Designing a nanobody against Synchytrium LAMTOR5

A site that mixes exposed hydrocarbon with hydroxyl groups and charges poses a chemical problem: a binder must cover the oily patches without stripping water from polar groups and leaving them unpaired. Such a site, spread over helix, strands and loops, was presented by late endosomal/lysosomal adaptor and MAPK and MTOR activator 5 (LAMTOR5) from Synchytrium.

Target sequence: MEKDLTSALDALANTPKVKGVIAVDSQGLPLGHRGSAEASASPLFESISSKATKIVSQISNGTGLDVLITVESDMQTLYIQRNTDVTIGIYKASQ

Starting nanobody: QVQLQESGGGLVQAGGSLRLSCAASGRTSSILIMAWFRQTPGKEREFVAAIILITGETLYADSVKGRLTISRGNAKNTVSLQMNVLKPDDTAVYYCAAGALYGRKPYDYWGQGTQVTVSS

Predicted structure:
């Protein structure tokens, strides 16, 4: 399991300006991470993504909508996306 | 399962332009990154460009910087490769590839390829 996620996470981490990547399961446990992303943040990524999904589901009739959460700070932009039962987090340098 | 379909290949004169497209179908929510590779007979596939779908961040091979541009397409899980100032050396079969969650390789899914031929 970790080796399978490792291959895809390596491709992401090899991209310029990507400082870290993390994948988290539906229980908030880390599936894998690279770079500046820490496994200890896994529960926060799951919590943010699940709450965002609940909000979106209240205003749409469809399931399976992709929800992208962008958190901007002075130093980095954080991208969080949930697909079904996995949450992906990507830390990208602002410039 | 993910299926990838390339389109837009063809014959073009040197100096001309061509736009390739790749659409992903099936379990597309697991796709994290999409890329273009190319291959000439007798050689291994060569990386051309990649894009992270949710961030838009791109990576290019040095040989194509400034002439080829990867971007996300109008439809979800669609990418394109804008090819400008084409040279005979760009003649190849161009493959779309996708890297997905739970894959065993950086890119587990591949299209059938589309031929690009640049005449002098």
């Amino acid at each position: 399991m970790e080796k399978d996620l490792t291959s895809a996470l390596d491709a992401l981490a090899n991209t310029p300006k990507v400082k870290g990547v993390i994948a988290v399961d539906s229980q908030g446990l880390p599936l894998g991470h690279r770079g500046s992303a820490e496994a200890s943040a896994s529960p926060l990524f799951e919590s943010i993504s699940s709450k965002a999904t609940k909000i979106v589901s209240q205003i749409s009739n469809g399931t399976g909508l992709d929800v992208l959460i962008t958190v901007e700070s002075d130093m980095q932009t954080l991208y969080i996306q949930r697909n079904t039962d996995v949450t992906i987090g990507i830390y990208k340098a602002s410039q | 399962q993910v299926q990838l379909q390339e389109s837009g290949g063809g014959l073009v004169q040197a100096g001309g332009s061509l736009r390739l497209s790749c659409a992903a179908s099936g379990r597309t929510s697991s796709i994290l990154i999409m890329a273009w590779f190319r291959q000439t007979p007798g050689k291994e596939r060569e990386f051309v460009a990649a894009i992270i779908l949710i961030t838009g961040e791109t990576l290019y091979a040095d040989s194509v910087k400034g002439r080829l541009t990867i971007s996300r397409g109008n439809a979800k899980n669609t990418v394109s490769l804008q090819m400008n100032v084409l040279k005979p050396d760009d003649t190849a079969v161009y493959y779309c590839a996708a890297g997905a969650l739970y894959g065993r390789k950086p890119y587990d899914y591949w299209g059938q390829g589309t031929q690009v031929t640049v005449s002098s």

All structures and effects described here were predicted by a model, and none was tested in the laboratory. Each mutant was made from, and compared with, the baseline, meaning the best design up to that point. Substitutions were always in the nanobody, and residues were numbered sequentially along each chain rather than by an antibody scheme.

1. Ile52Asn replaced a CDR2 side chain that lay against target Leu12 and Thr15. Predicted binding improved, and the mutant became the baseline. Asn52 gave up Leu12 but stayed against Thr15 and formed a hydrogen bond to it. An amide probably suited this partly polar threonine better than hydrocarbon alone.

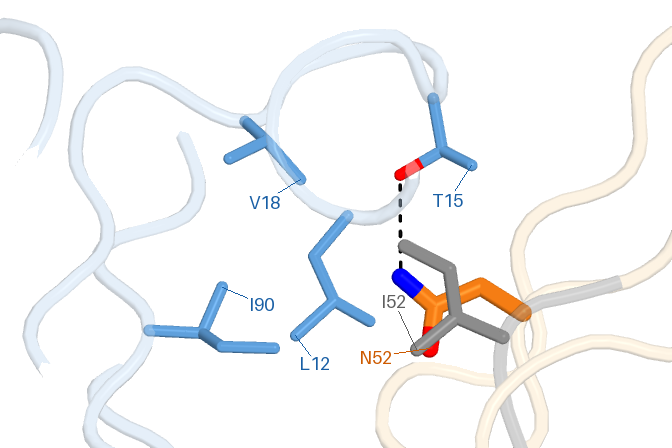
Ile52Asn, with the old side chain in gray, the new one in orange, and target Leu12, Thr15, Val18 and Ile90 in blue. Only one of the repeated predictions is pictured each time, with dashes for its possible hydrogen bonds; a bond that most other predictions lack is treated as absent in the text.

2. Arg104Gln altered a CDR3 residue that made a backbone hydrogen bond to target Ser7. Predicted binding was essentially unchanged, so arginine stayed. Gln104 only grazed Ser7, suggesting that neither the bond nor the charge contributed much in this baseline.

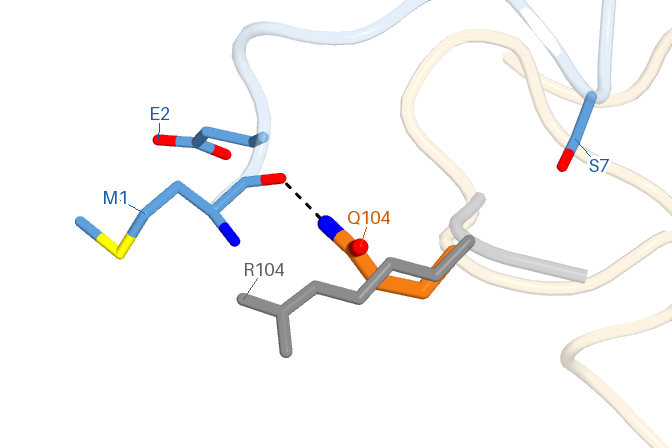
Arg104Gln beside target Met1, Glu2 and Ser7.

3. Leu59Phe and Tyr102Gln were made together. In CDR2, Leu59 had rested on target Pro16; in CDR3, Tyr102 had touched target Lys3, Leu5 and Val86 and hydrogen-bonded to Asp85. Predicted binding was greatly reduced, and the pair was discarded. The mutant could not be placed reliably, leaving both crowding at 59 and loss of the ring at 102 as possible causes.

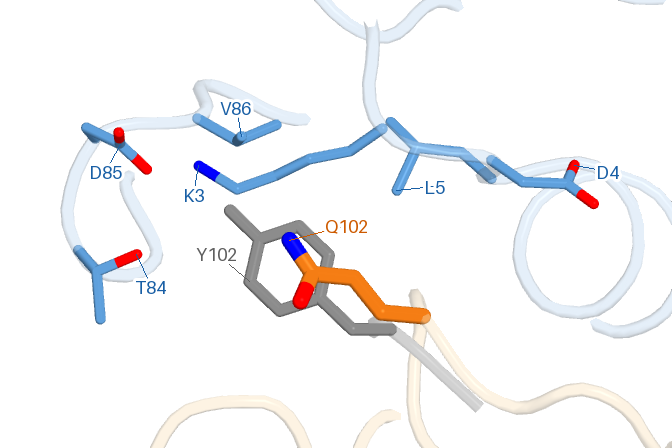
Tyr102Gln overlaid on the baseline pose, near target Lys3, Leu5, Asp85 and Val86.

4. Ser30Asn enlarged a CDR1 residue that only brushed target Asn83. This left predicted binding about the same, and the baseline stood. Asn30 lightly touched target Asn83 and Thr84, while binder Leu101 lost contact with Asn83. Position 30 seemed too peripheral for the amide to matter.

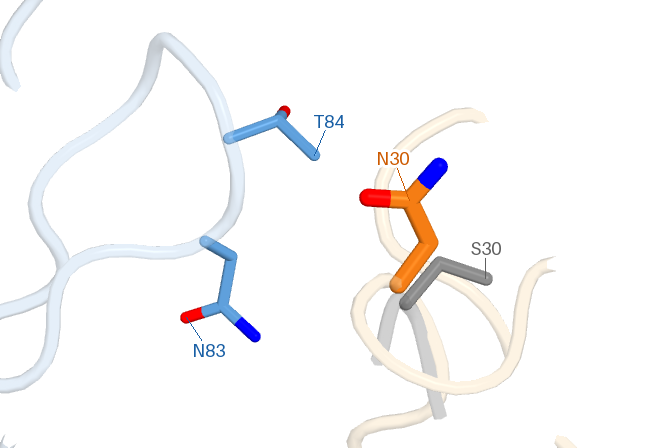
Ser30Asn beside target Asn83 and Thr84.

5. Asn52Val removed the amide that hydrogen-bonded to target Thr15. Predicted binding was sharply reduced, so asparagine was retained. No dependable model of the complex emerged. Valine may have been doubly unsuitable, having neither the polar group of asparagine nor the reach of the original isoleucine.

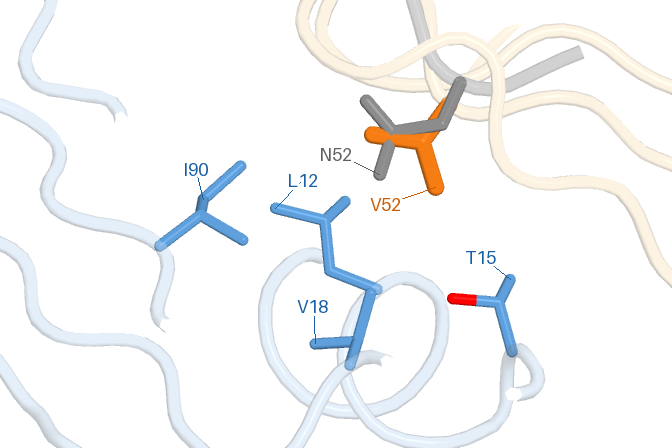
Asn52Val with target Leu12, Thr15, Val18 and Ile90.

6. Lys105Asn neutralized a CDR3 residue in marginal contact with target Ser7. There was no appreciable change in predicted binding, and lysine stayed. Asn105 was just as loosely associated with Ser7, so neither side chain appeared to do much in this arrangement.

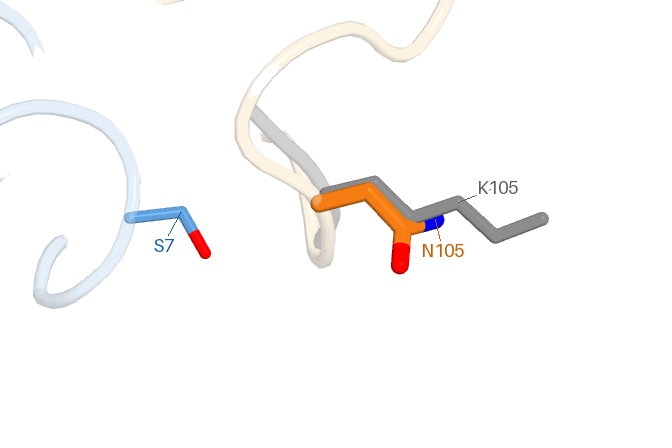
Lys105Asn beside target Ser7.

7. Thr55Val exchanged a hydroxyl for a methyl group where CDR2 met the target strand residues Tyr79 and Ile90. Predicted binding improved, and Val55 entered the baseline. It kept both contacts and added target Lys92, while binder Leu32 and Glu57 regained target Ile88 and Thr15, respectively. Since threonine and valine have nearly the same shape, the gain probably reflected a preference for hydrocarbon on this patch.

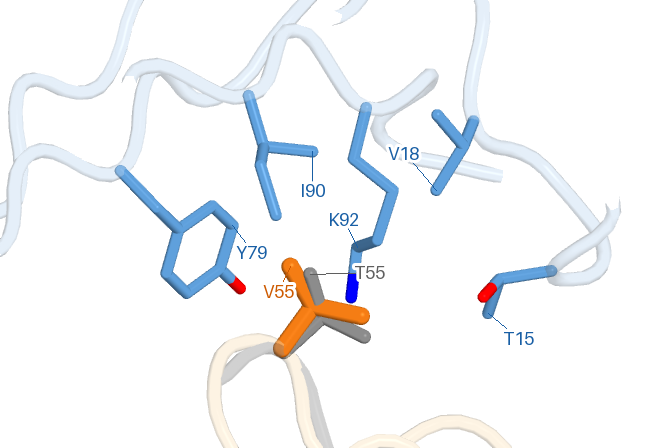
Thr55Val among target Tyr79, Ile90 and Lys92.

8. Thr58Ile in CDR2 and Arg104Asn in CDR3 changed residues that skimmed target Pro16 and Ser7, respectively. Together they reduced predicted binding, and neither was kept. Asn104 made a backbone hydrogen bond to Ser7, and Ile58 remained peripheral. Binder Glu57 gained target Pro16 but lost Thr15 and a salt bridge to Lys17, and binder Leu59 left Pro16. Disturbance of CDR2 was a plausible cause, although neither substitution was tested alone.

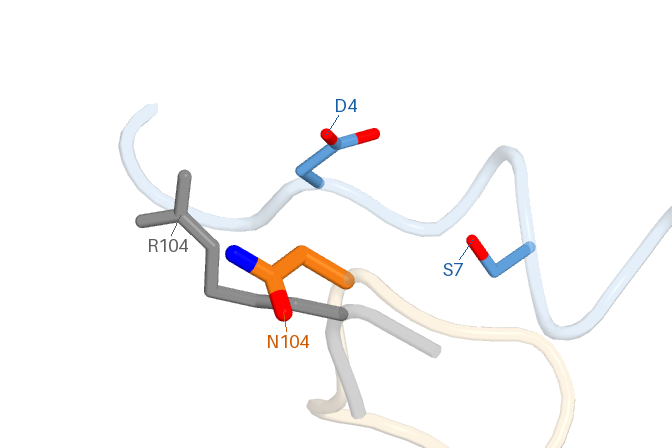
Arg104Asn beside target Asp4 and Ser7.

9. Pro106Tyr replaced a CDR3 proline that scarcely reached target Ser7. Predicted binding was effectively unchanged, and the baseline kept proline. Tyr106 lay against target Asp10 and Ala11, but this extra contact apparently brought no net benefit.

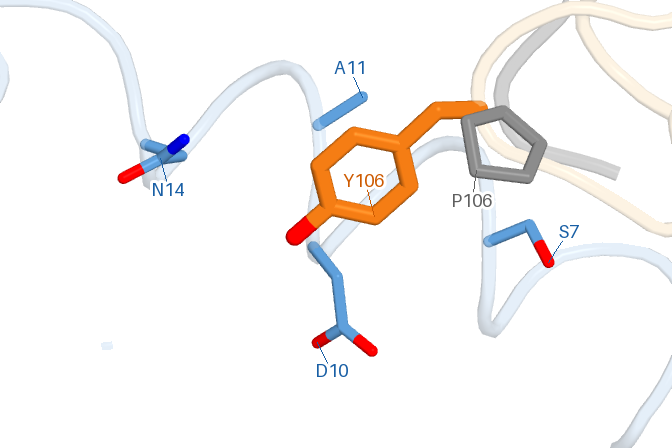
Pro106Tyr with target Ser7, Asp10, Ala11 and Asn14.

10. Val55Phe and Ala100Val added bulk at two positions. Val55 had sat against target Tyr79, Ile90 and Lys92, whereas Ala100 in CDR3 just reached target Ala8. A large reduction in predicted binding ruled out the pair. No reliable binding geometry was found, and either larger side chain might have held the surfaces apart.

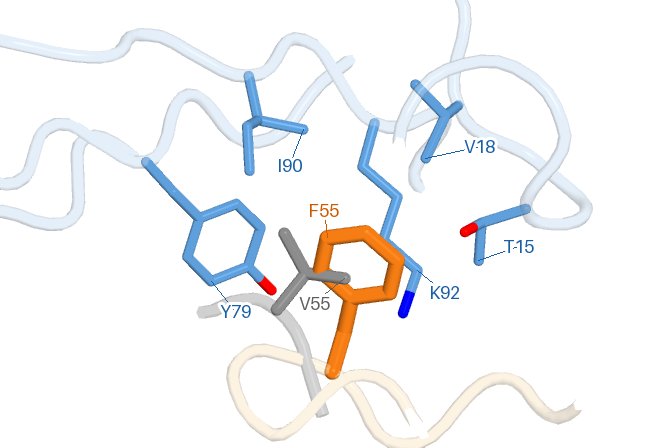
Val55Phe among target Tyr79, Ile90 and Lys92.

11. Pro106Tyr was combined with Tyr107Thr. Pro106 had grazed target Ser7, and Tyr107 had no steady target partner. Predicted binding improved, and both substitutions joined the baseline. Tyr106 now touched target Lys3, Ser7, Ala8 and Ala11 and made a main-chain hydrogen bond with Lys3, while Thr107 only brushed target Met1 and Glu2. Binder Leu101 gained a backbone hydrogen bond to target Asn83, and binder Tyr102 reached target Thr84, although some contacts were lost, including the salt bridge from Glu57 to target Lys17. Because Pro106Tyr alone had been neutral, Tyr107Thr was needed for the gain, perhaps by letting CDR3 settle differently.

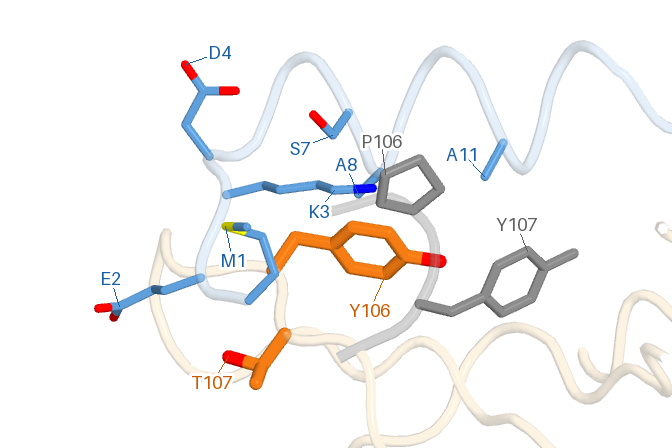
Pro106Tyr and Tyr107Thr, with the old binder overlaid on the new pose, near target Met1, Glu2, Lys3, Ser7, Ala8 and Ala11.

12. Arg104Tyr replaced an arginine that, in the new baseline, formed a salt bridge with target Asp85, touched Leu31 and shared a main-chain hydrogen bond with Leu5. Predicted binding was greatly reduced, and arginine stayed. The mutant's position on the target was uncertain. Arginine had been dispensable in mutant 2, but its new surroundings probably called for a long, positive side chain.

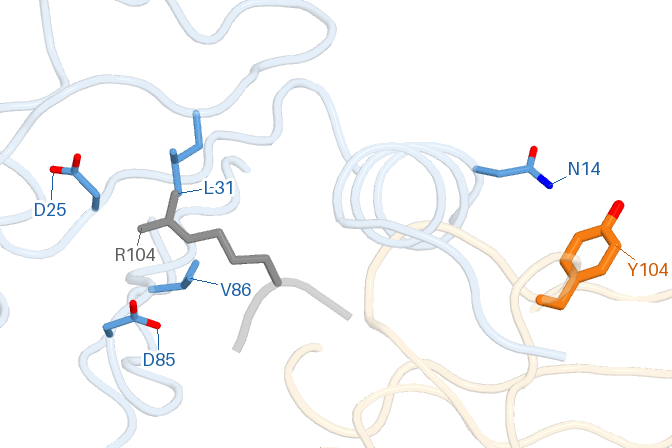
Arg104Tyr overlaid on the baseline pose, near target Leu31, Asp85 and Val86.

13. Tyr106Lys put a flexible, charged chain in place of the tyrosine that touched target Lys3, Ser7, Ala8 and Ala11. It strongly reduced predicted binding and was dropped. The nanobody shifted, with Lys106 meeting target Asp4, Ser7 and Ala8, and the main-chain bonds to target Lys3 and Leu5 disappeared. The ring had probably helped hold CDR3 in register.

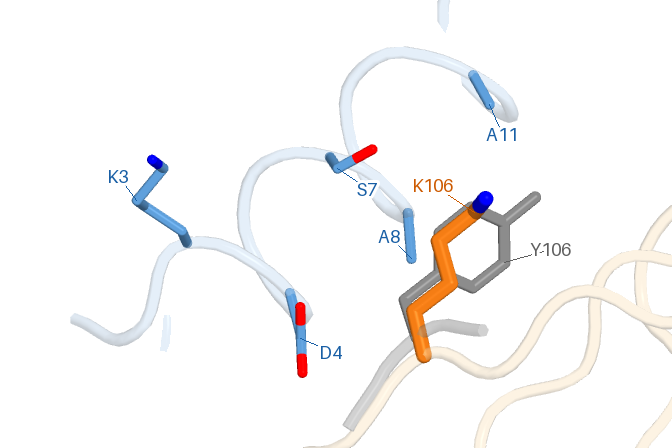
Tyr106Lys with target Lys3, Asp4, Ser7, Ala8 and Ala11.

14. Arg104Phe placed a nonpolar ring where arginine engaged target Leu5, Leu31 and Asp85. The reduction in predicted binding was large, and the baseline stood. As with tyrosine, no trustworthy complex resulted, consistent with a need for the salt bridge or with poor accommodation of a rigid ring.

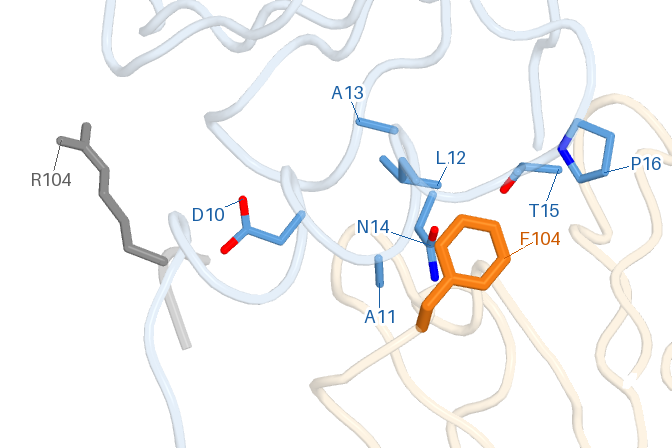
Arg104Phe overlaid on the baseline pose, with target Asp10 through Pro16.

15. Tyr106Ser shortened the residue spanning target Lys3, Ser7, Ala8 and Ala11. Predicted binding was reduced, though less than with lysine, and tyrosine was retained. Ser106 preserved the contact and main-chain bond with Lys3 but lost the three helix residues, and binder Arg104 lost its salt bridge to target Asp85. Serine apparently allowed the backbone pairing without replacing the ring's packing.

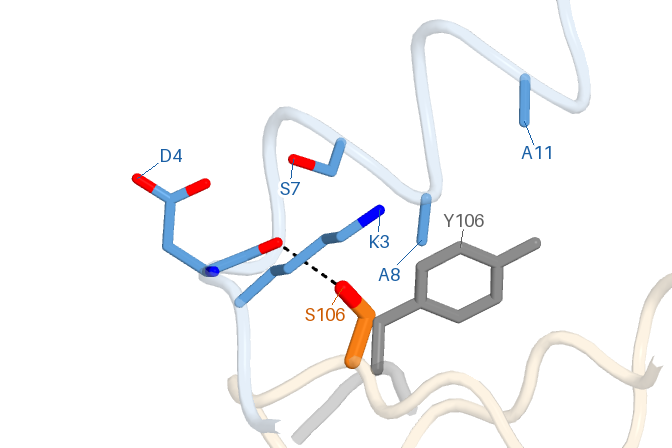
Tyr106Ser with target Lys3, Ser7, Ala8 and Ala11.

16. Glu57Phe removed a CDR2 carboxylate that lay among target Pro16, Lys17 and Lys92 and formed a salt bridge with Lys92. Predicted binding was severely reduced, so glutamate stayed. The new contacts could not be assigned with confidence, but a bulky, uncharged ring was probably a poor match for a site flanked by lysines.

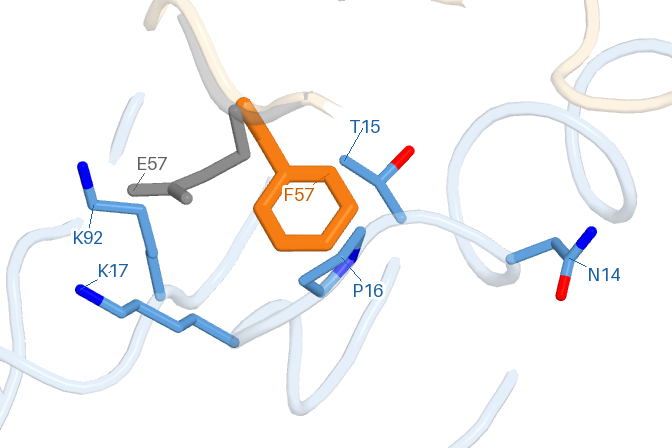
Glu57Phe overlaid on the baseline pose, near target Pro16, Lys17 and Lys92.

17. Gly103Asn was paired with Arg104Tyr. Gly103 had made a backbone hydrogen bond to target Thr84, and Arg104 had engaged target Leu5, Leu31 and Asp85. The pair greatly reduced predicted binding and was rejected. The complex was poorly defined, and since Arg104Tyr alone had also caused a large loss, the effect of Gly103Asn remained unknown.

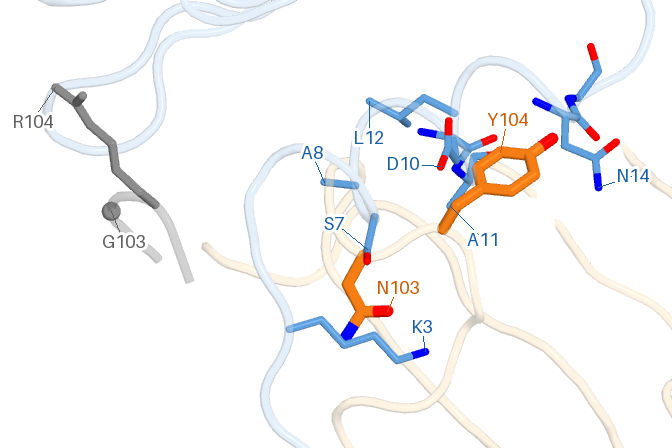
Gly103Asn and Arg104Tyr overlaid on the baseline pose, near target Lys3, Ser7, Ala8 and Ala11.

18. Leu32Met and Ile54Trp altered two hydrophobic contacts. In CDR1, Leu32 had touched target Leu12 and Ile88; in CDR2, Ile54 had met target Tyr79, Gln81 and Ile90. Predicted binding was much reduced, and neither was kept. No convincing placement emerged. Tryptophan may have been too large for the strand surface, but methionine could also have contributed.

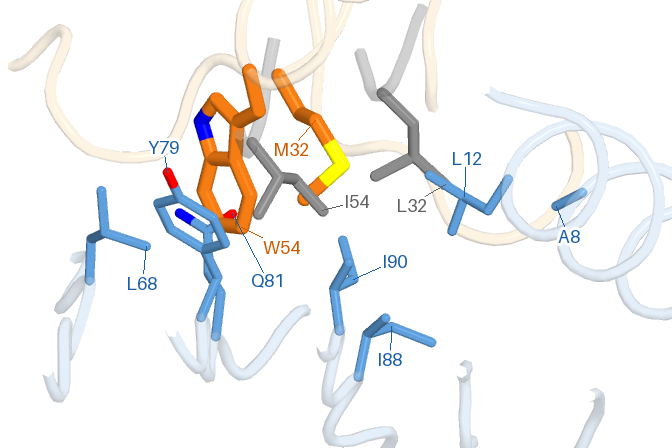
Leu32Met and Ile54Trp with target Leu12, Tyr79, Gln81, Ile88 and Ile90.

The best design was mutant 11, which carried Ile52Asn, Thr55Val, Pro106Tyr and Tyr107Thr. Its predicted binding was greatly improved over that of the starting nanobody, and its interface was modelled with confidence.

Final nanobody: QVQLQESGGGLVQAGGSLRLSCAASGRTSSILIMAWFRQTPGKEREFVAAINLIVGETLYADSVKGRLTISRGNAKNTVSLQMNVLKPDDTAVYYCAAGALYGRKYTDYWGQGTQVTVSS

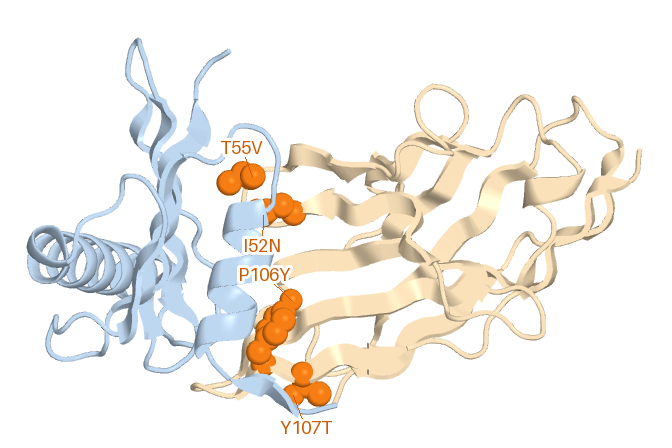
The whole final complex, with the target in pale blue, the binder in pale orange, and side chains that differ from the start as orange spheres.

Overall, the predictions favored compact hydrophobic side chains accompanied by well-matched polar groups. Binder Leu32 and Ile33 covered target Ala11, Leu12 and Ile88, Ile54 and Val55 covered the strands around target Tyr79 and Ile90, and Leu59 rested on target Pro16. Beside these, the preferred groups were an amide at binder position 52 for target Thr15 and a carboxylate at 57 for target Lys92.

In CDR3, the predictions favored tyrosine at 106 against the target helix, together with threonine at 107 and, in that setting, arginine at 104 for target Asp85. The loop also made main-chain hydrogen bonds to target Met1, Lys3 and Leu5, and its Lys105 and Asp108 formed salt bridges with target Glu2 and Lys3. The models argued against valine at 52, aromatic rings at 57 or 104, and lysine or serine at 106. Large rings at 54, 55 and 59 were also suspect, though each had been tried only alongside a second substitution.